# Side-chain substitutions in a nanobody directed at a bacterial VRR-NUC domain

The target was a bacterial VRR-NUC domain-containing protein, of which the sequence here may represent a single domain.

Target sequence: MTPEGKVKKQVKKILDDIGAYHFSPMTAGFGRSGVPDIIACVKGKFIGIECKAGKNEPTLLQKHNMKLINQSGGLSIVVNESNIEALLTLVKEI

The binder was a 113-residue nanobody, numbered sequentially along its chain rather than by an antibody scheme.

Starting binder: EVQLVESGGGVVQPGGSLRLSCVASRIDLSADVMAWYRQTPGNQRDWLATILVSGRTFYADSVKGRFTVSRDNAKNTVYLQMNSLRPEDTALYYCRDLVDTYWGQGTLVTVSS

Structure prediction before any mutation:
């Protein structure tokens, strides 16, 4: 399992443990490009999580999509090994 | 180029207070989720606080009730008000953009009697 795959698995476990609806978008060339790795509904809030490992950064298109989600009243952030605690707190208290 | 610049660190006695600032240039923080972290030597950066675009805030248990994060979008600035400081709060403090993933250079806080 890749380092990024491990982050994604941890995020999914956090979402599962709180009973949140979530899925991993697959566009197959027909949908919006650069959407977050995981889309979730947590207590009615639209959440988009981009999973990265180490120093890897989102692409410009991924950043653009996350900002659009945030501007629309949702919550979208990058999660890596350094902020799993932050994510856990956010989803429990949102 | 994009920059996040922290300031306001210094030496303070236990029980004291400091206010940190994080000023951004070349990015507009109004659409970004912002966070504060700290780091001691030999350790990874620890998450402290997050502030959403809406202004809603979240804190790590270790600082809840003592630290307050706020933002001023007109000044493109995020703040960390630190109260009731303890020796274990001694660290290099960083702000971070959780969408564009930039880090600042850090500002040193030393809590010592």
């Amino acid at each position: 399992m890749t380092p990024e795959g491990k982050v994604k698995k941890q995020v999914k476990k956090i979402l599962d443990d709180i009973g949140a609806y979530h899925f991993s978008p697959m566009t197959a060339g027909f949908g919006r490009s650069g959407v977050p790795d995981i889309i979730a509904c947590v207590k009615g809030k639209f959440i988009g999580i981009e999973c990265k490992a180490g120093k890897n950064e989102p692409t410009l298109l991924q950043k653009h999509n996350m900002k659009l989600i945030n501007q629309s009243g949702g919550l979208s952030i990058v999660v890596n090994e350094s902020n799993i605690e932050a994510l856990l707190t956010l989803v429990k208290e949102i | 180029e994009v920059q996040l610049v922290e300031s306001g660190g210094g030496v303070v006695q236990p029980g004291g207070s400091l206010r940190l600032s994080c000023v951004a240039s070349r990015i507009d923080l109004s659409a970004d989720v912002m966070a504060w972290y700290r780091q001691t030597p030999g350790n990874q950066r620890d998450w402290l606080a997050t502030i959403l675009v809406s202004g809603r805030t979240f804190y790590a248990d270790s600082v809840k009730g003592r630290f307050t994060v706020s933002r001023d979008n007109a000044k493109n600035t995020v703040y960390l008000q630190m109260n009731s400081l303890r020796p274990e709060d001694t660290a290099l403090y960083y702000c971070r953009d959780l969408v564009d993933t930039y880090w600042g250079q850090g500002t040193l806080v030393t809590v010592s009697s």

The site on the target comprised a strand carrying Leu75, Ile77 and Val78, helices spanning Lys63 to Gln71 and Glu85 to Glu93, and adjoining loops. All structures and binding effects described here were computed, not measured. Each variant was built on, and compared with, the best design so far, called the reference. Substitutions always refer to the binder.

## 1. Leu98→Glu

Leu98, in CDR3, lay against target Ile77 and formed a backbone-to-backbone hydrogen bond with target Val78. The substitution registered a rise in predicted affinity, and the variant became the reference. Glu98 kept both interactions and added a hydrogen bond to target Asn83. Its carboxylate probably helped by reaching this polar neighbor without disturbing the backbone pairing.

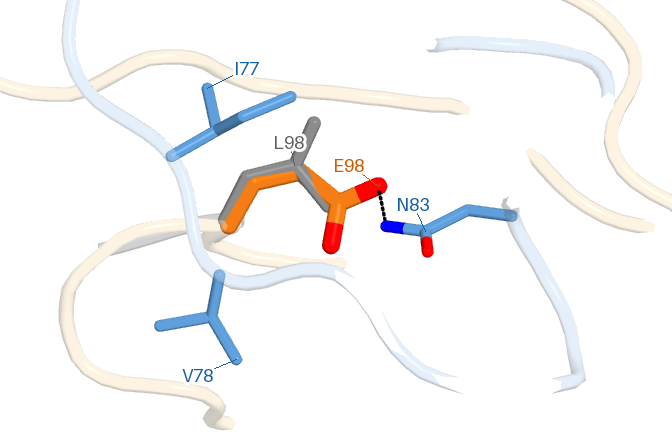
Leu98→Glu with target Ile77, Val78 and Asn83, showing the old side chain in gray, the new one in orange and target residues in blue. Throughout, dashed lines are the polar contacts of just the one model drawn; the discussion ignores those that don't recur across predictions.

## 2. Leu52→Phe and Arg96→Phe

Leu52, in CDR2, contacted target Leu75, while Arg96, in CDR3, grazed target Asn80 and Asn83. The computed change in binding was a large decrease. Phe52 extended to target Leu90, but Phe96 found no stable partner, and binder Ala31 lost its contacts with target Lys67, Asn70 and Gln71. The rings may have shifted the binder, although neither was tested alone.

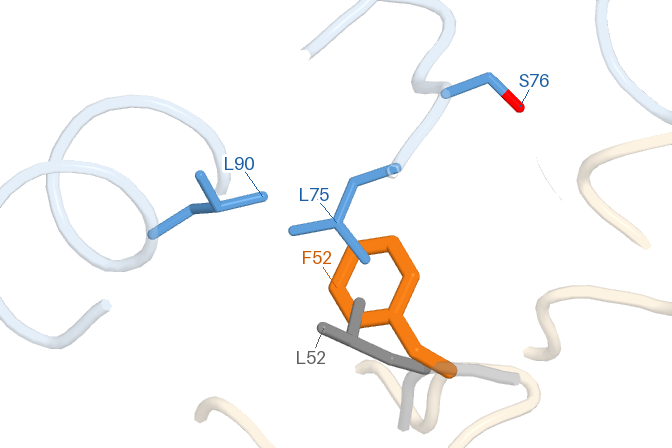
Leu52→Phe with target Leu75, Ser76 and Leu90.

## 3. Thr101→Asp

Thr101, in CDR3, rested against target Pro58 and Val78. In the model, binding moved sharply downward from the reference. Asp101 retained Pro58 but lost Val78. A negative charge may have been poorly suited to these nonpolar residues and to the nearby target Glu57.

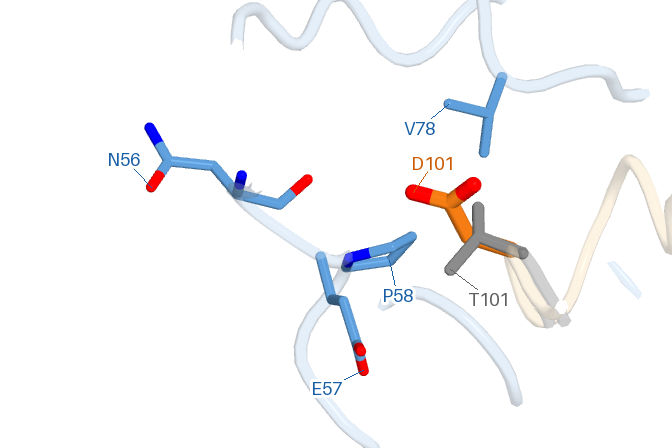
Thr101→Asp with target Asn56, Glu57, Pro58 and Val78.

## 4. Phe58→His

Phe58, in CDR2, lay against target Leu90 and Glu93. The variant's predicted interaction kept about the same strength, and the reference was unchanged. His58 stayed on Leu90 and hydrogen-bonded to Glu93, while binder Ala31 lost its hold on target Lys67 and Asn70. These gains and losses may have canceled.

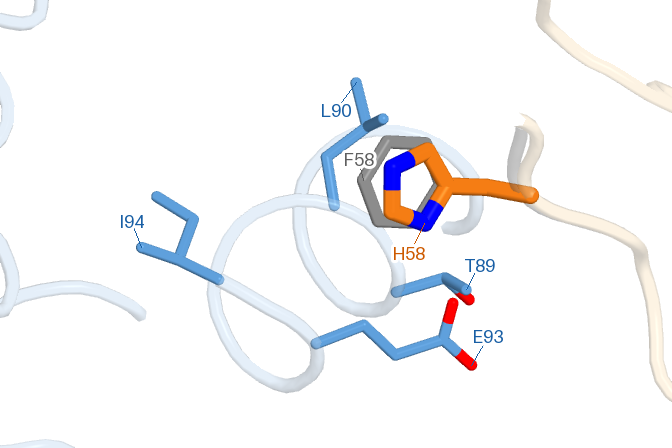
Phe58→His with target Thr89, Leu90, Glu93 and Ile94.

## 5. Thr101→Asn

This variant again replaced the threonine that touched target Pro58 and Val78. It was predicted to perform on par with the reference and was not retained. Asn101 kept Val78 and exchanged the Pro58 contact for a hydrogen bond to the backbone of target Asn56. Since asparagine resembles aspartate in size, the result suggested that charge explained the loss in variant 3.

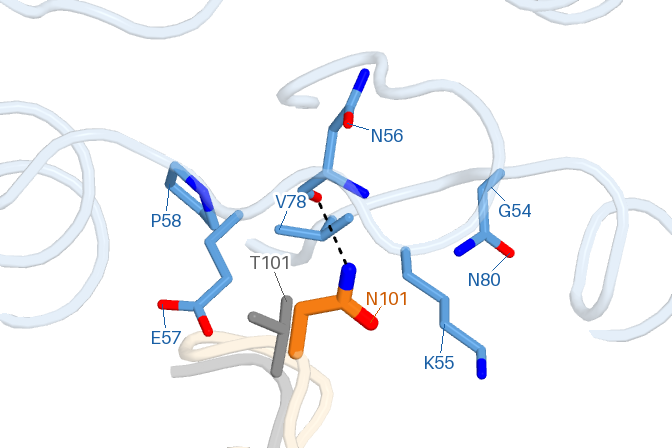
Thr101→Asn with target Gly54 to Pro58, Val78 and Asn80.

## 6. Phe58→Ile and Tyr59→Trp

In CDR2, Phe58 contacted target Leu90 and Glu93, and Tyr59 only brushed target Thr89. Predicted affinity fell steeply. Ile58 touched target Ala86, Thr89 and Leu90 but not Glu93, while Trp59 remained marginal. The tolerance of histidine hinted that position 58 preferred a flat ring, but the bulk of Trp59 could also have been responsible.

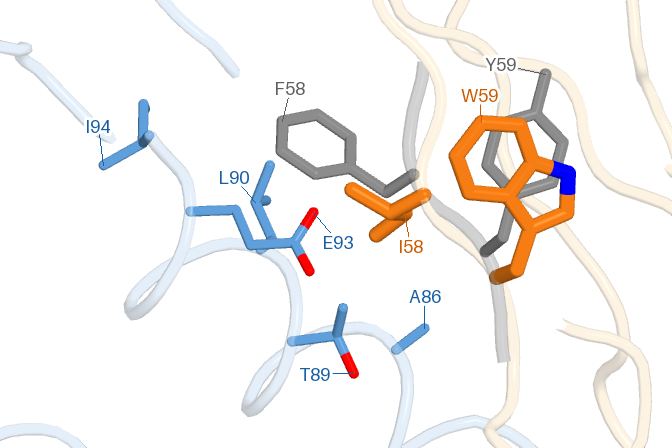
Phe58→Ile and Tyr59→Trp with target Ala86, Thr89, Leu90, Glu93 and Ile94.

## 7. Asp100→Ser and Thr101→Asn

Asp100, in CDR3, formed a salt bridge with target Lys67 and met target Lys63 through packing and a backbone hydrogen bond. Thr101 contacted target Pro58 and Val78. Computed binding increased, and this variant, carrying Glu98, Ser100 and Asn101, became the reference.

Ser100 kept only the packing against Lys63, while Asn101 touched Val78 and hydrogen-bonded to the backbone of target Gly54 and Asn56. Binder Arg96 gained a hydrogen bond to target Asn80, and binder Trp103 reached target Ser82. Because Asn101 alone had been neutral, the gain appeared to require Ser100. Giving up the salt bridge may have let CDR3 settle more favorably.

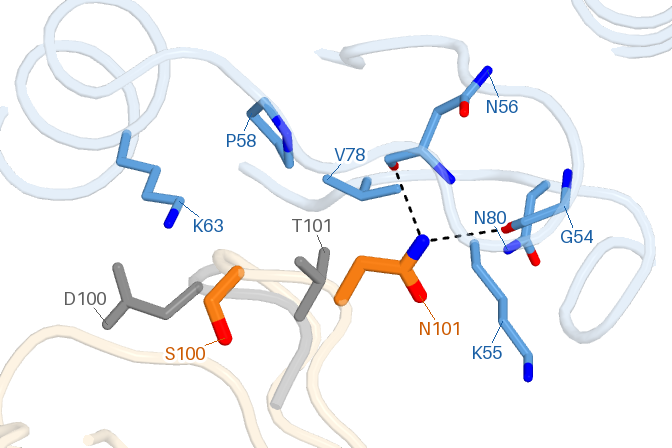
Asp100→Ser and Thr101→Asn with target Gly54, Lys55, Asn56, Pro58, Lys63, Val78 and Asn80.

## 8. Ala31→Leu, Glu98→Leu and Asn101→Thr

Ala31, in CDR1, touched target Lys67 and Gln71, and its backbone hydrogen-bonded to target Asn70. Glu98 engaged target Ile77, Val78 and Asn83, and Asn101 engaged target Gly54, Asn56 and Val78. The model moved binding far below the reference.

Leu31 preserved the alanine's contacts, Leu98 lost the Asn83 bond, and Thr101 bonded instead to target Lys55 and Glu57. Binder Tyr37 and Trp47 also lost contacts, suggesting a shifted framework, but no single substitution could be blamed.

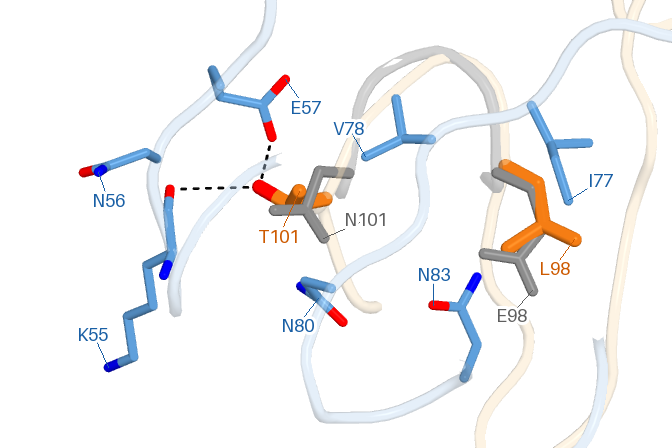
Glu98→Leu and Asn101→Thr with target Lys55, Asn56, Glu57, Ile77, Val78, Asn80 and Asn83.

## 9. Ala31→Pro

Ala31 sat against the target helix at Lys67, Asn70 and Gln71. The modeled interaction lost strength relative to the reference. Pro31 made no lasting contact, binder Asp32 took over at Asn70, and binder Glu98 lost its bond to target Asn83. In this sequence context, proline's constrained backbone may have repositioned CDR1.

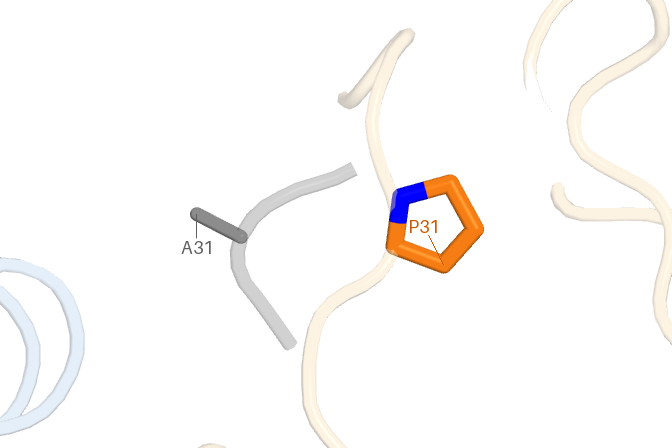
Ala31→Pro, with the old binder superimposed on the new pose and no target residue near enough to draw.

## 10. Thr50→Lys, Phe58→Leu and Glu98→Leu

Thr50, in CDR2, touched target Leu90, and Phe58 touched target Leu90, Glu93 and Ile94. Glu98 engaged target Ile77, Val78 and Asn83. The variant performed far worse than the reference in the prediction, which yielded no reliable binding arrangement. A long, charged lysine beside Leu90 and removal of the ring at 58 were plausible causes, but no contacts could be assigned to check this.

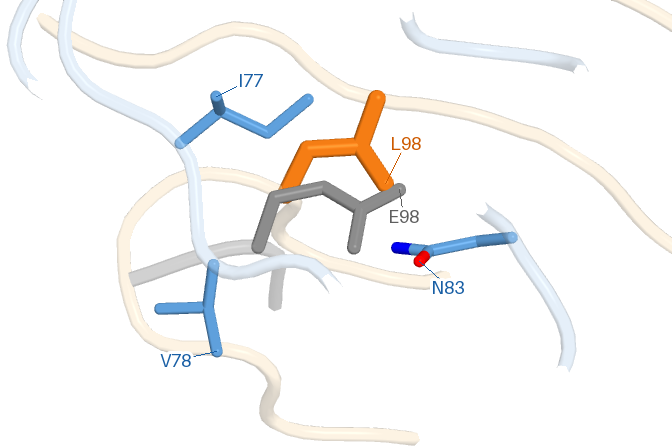
Glu98→Leu with target Ile77, Val78 and Asn83.

## 11. Arg96→Leu, Val99→Met and Tyr102→Asp

In CDR3, Arg96 hydrogen-bonded to target Asn80, Val99 contacted target Lys63, Met66 and Lys67, and Tyr102 lay against and hydrogen-bonded to target Glu57. Expected affinity dropped markedly. Leu96 had no steady partner, Met99 lost Lys63, and Asp102 placed a negative charge beside Glu57. Repulsion and lost hydrogen bonds probably contributed, although their effects were not separated.

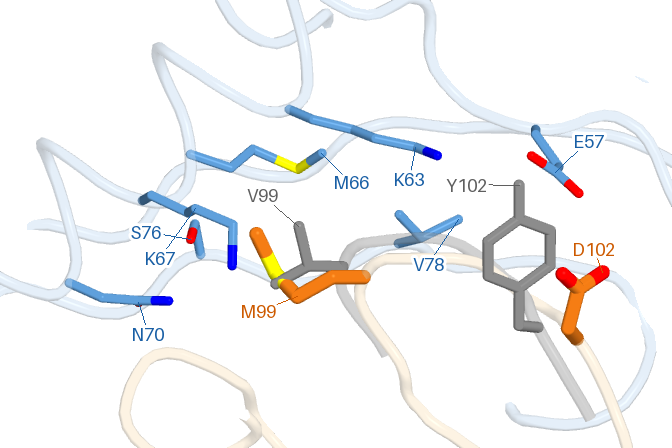
Val99→Met and Tyr102→Asp with target Glu57, Lys63, Met66, Lys67, Asn70, Ser76 and Val78.

## 12. Leu52→Phe and Tyr59→Trp

In the reference, Leu52 only skimmed target Leu75, as Tyr59 did target Thr89. The calculation returned a decrease in binding. Phe52 reached target Leu75, Ile77 and Leu90, while Trp59 stayed peripheral. Binder Ala31 lost its bond to target Asn70, and binder Arg56 its packing against target Ile94. The added bulk may have improved local contact at the expense of fit elsewhere.

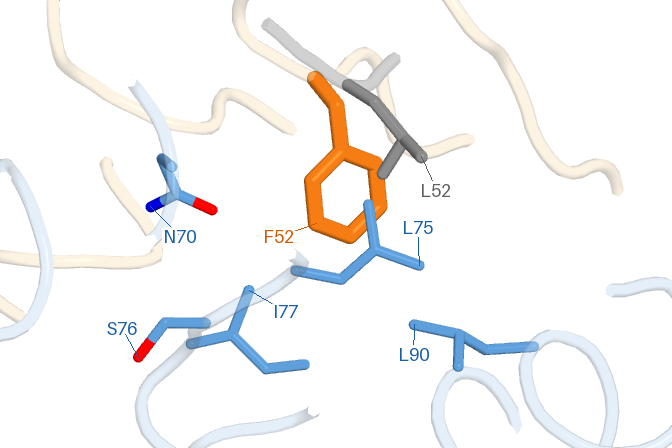
Leu52→Phe with target Asn70, Leu75, Ser76, Ile77 and Leu90.

## 13. Asp28→Asn, Thr50→Pro and Asn101→Gly

Asp28, in CDR1, grazed target Lys67, and Thr50 touched target Leu90. Asn101 contacted target Val78 and bonded to the backbone of target Gly54 and Asn56. According to the model, binding shifted downward. Asn28 and Pro50 made no stable contacts, and Gly101 scarcely reached Val78. Loss of the asparagine's hydrogen bonds was one possible cause, as was distortion of CDR2 by proline.

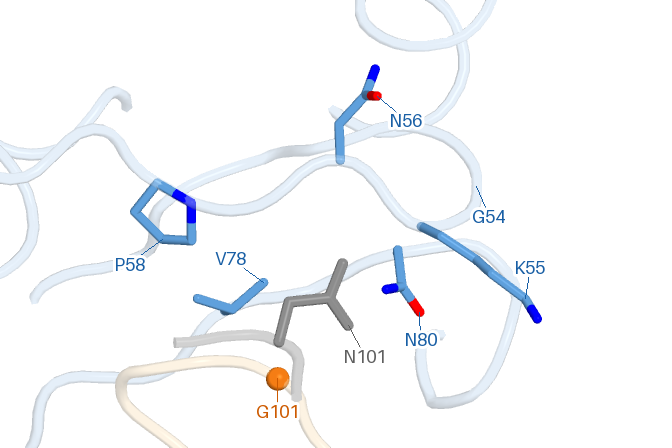
Asn101→Gly with target Gly54, Lys55, Asn56, Pro58, Val78 and Asn80.

## 14. Glu98→Phe, Asn101→Thr and Tyr102→His

Glu98 engaged target Ile77, Val78 and Asn83, Asn101 engaged target Gly54, Asn56 and Val78, and Tyr102 engaged target Glu57. The predicted interaction was much weaker than the reference's, and the binder could not be placed with confidence. Altering these CDR3 anchors together may have disrupted the loop, but there were no dependable contacts to explain the result.

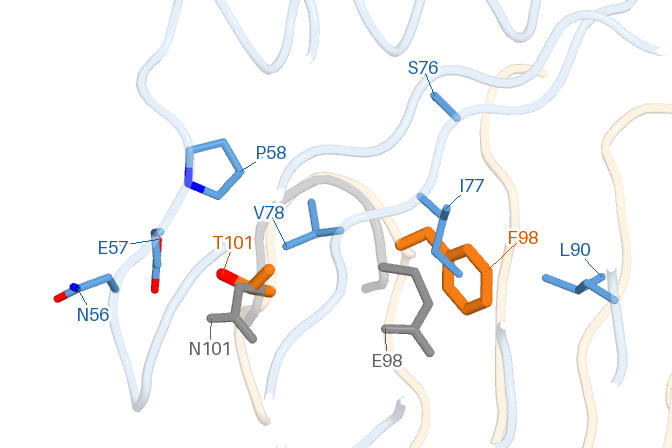
Glu98→Phe and Asn101→Thr with target Asn56, Glu57, Pro58, Ser76, Ile77, Val78 and Leu90.

## 15. Leu29→Ile

Leu29, in CDR1, had no persistent contact with the target. The variant performed about as well as the reference in the model and was not carried forward. Ile29 likewise stayed off the target, as expected for a conservative exchange outside the interface. Some packing by binder Tyr37, Val99 and Ser100 was lost without evident cost.

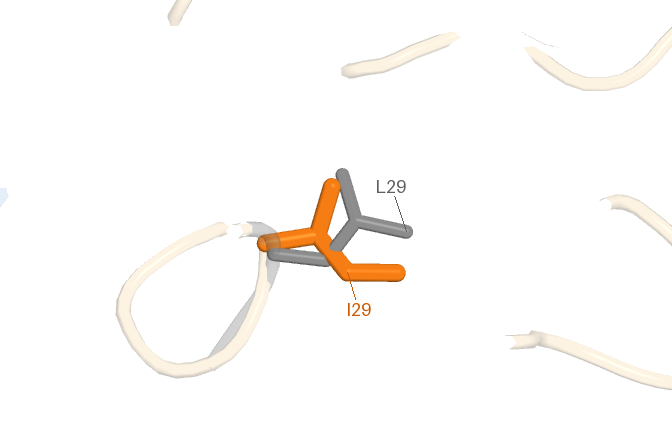
Leu29→Ile, with no target residue near enough to draw.

## 16. Leu29→Ile, Ala31→Pro and Glu98→Leu

Leu29 lay off the interface, Ala31 met target Lys67, Asn70 and Gln71, and Glu98 engaged target Ile77, Val78 and Asn83. Predicted affinity rose, and the variant became the reference.

Ile29 remained out of contact, but Pro31 now kept all of the alanine's interactions. Leu98 retained Ile77 and the Val78 backbone pairing while giving up Asn83. The contacts did not explain the gain. Since Ile29 alone had been neutral and Pro31 alone unfavorable, the benefit appeared to depend on context, perhaps through the shape of CDR1.

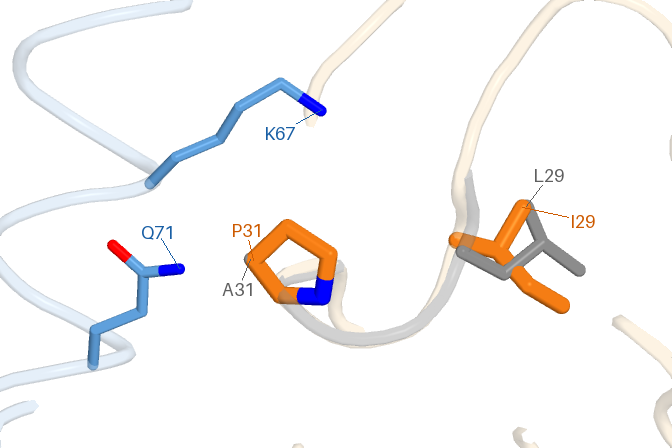
Leu29→Ile and Ala31→Pro with target Lys67 and Gln71.

## Final design and preferences of the site

Variant 16 was the best overall, with a confidently modeled interface and far better predicted binding than the start. It carried Leu29→Ile, Ala31→Pro, Asp100→Ser and Thr101→Asn, with position 98 restored to leucine.

Final binder: EVQLVESGGGVVQPGGSLRLSCVASRIDISPDVMAWYRQTPGNQRDWLATILVSGRTFYADSVKGRFTVSRDNAKNTVYLQMNSLRPEDTALYYCRDLVSNYWGQGTLVTVSS

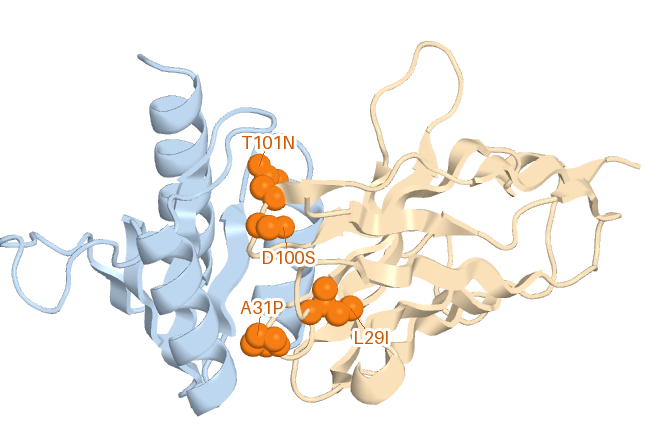
The final complex, with the target in pale blue, the binder in pale orange and side chains differing from the start as orange spheres.

The predictions favored a CDR3 paired through the backbone of residue 98 with target Val78, with leucine or glutamate lying against target Ile77. Around this anchor, they favored small, neutral Ser100 together with Asn101, whose amide bonded to the target loop backbone. Binder Arg96, Val99 and Tyr102 held target Asn80, the Lys63 to Lys67 stretch and Glu57, respectively.

Elsewhere, the models favored a compact residue at binder position 31 against the target helix, with proline succeeding only alongside Ile29 and Leu98. They also favored keeping leucine at 52 beside target Leu75 and a ring at 58 over target Leu90. Salt bridges from binder Asp32 and Lys64 to target Lys67 and Glu93 were present in both the starting and final designs but were never tested directly.

The clearest feature to avoid was an acidic side chain near target Glu57, seen alone at binder position 101 and in combination at 102. Variants that enlarged binder residue 52 or 59, or replaced Thr50 or Arg96, were also consistently disfavored in the predictions, although each carried other substitutions.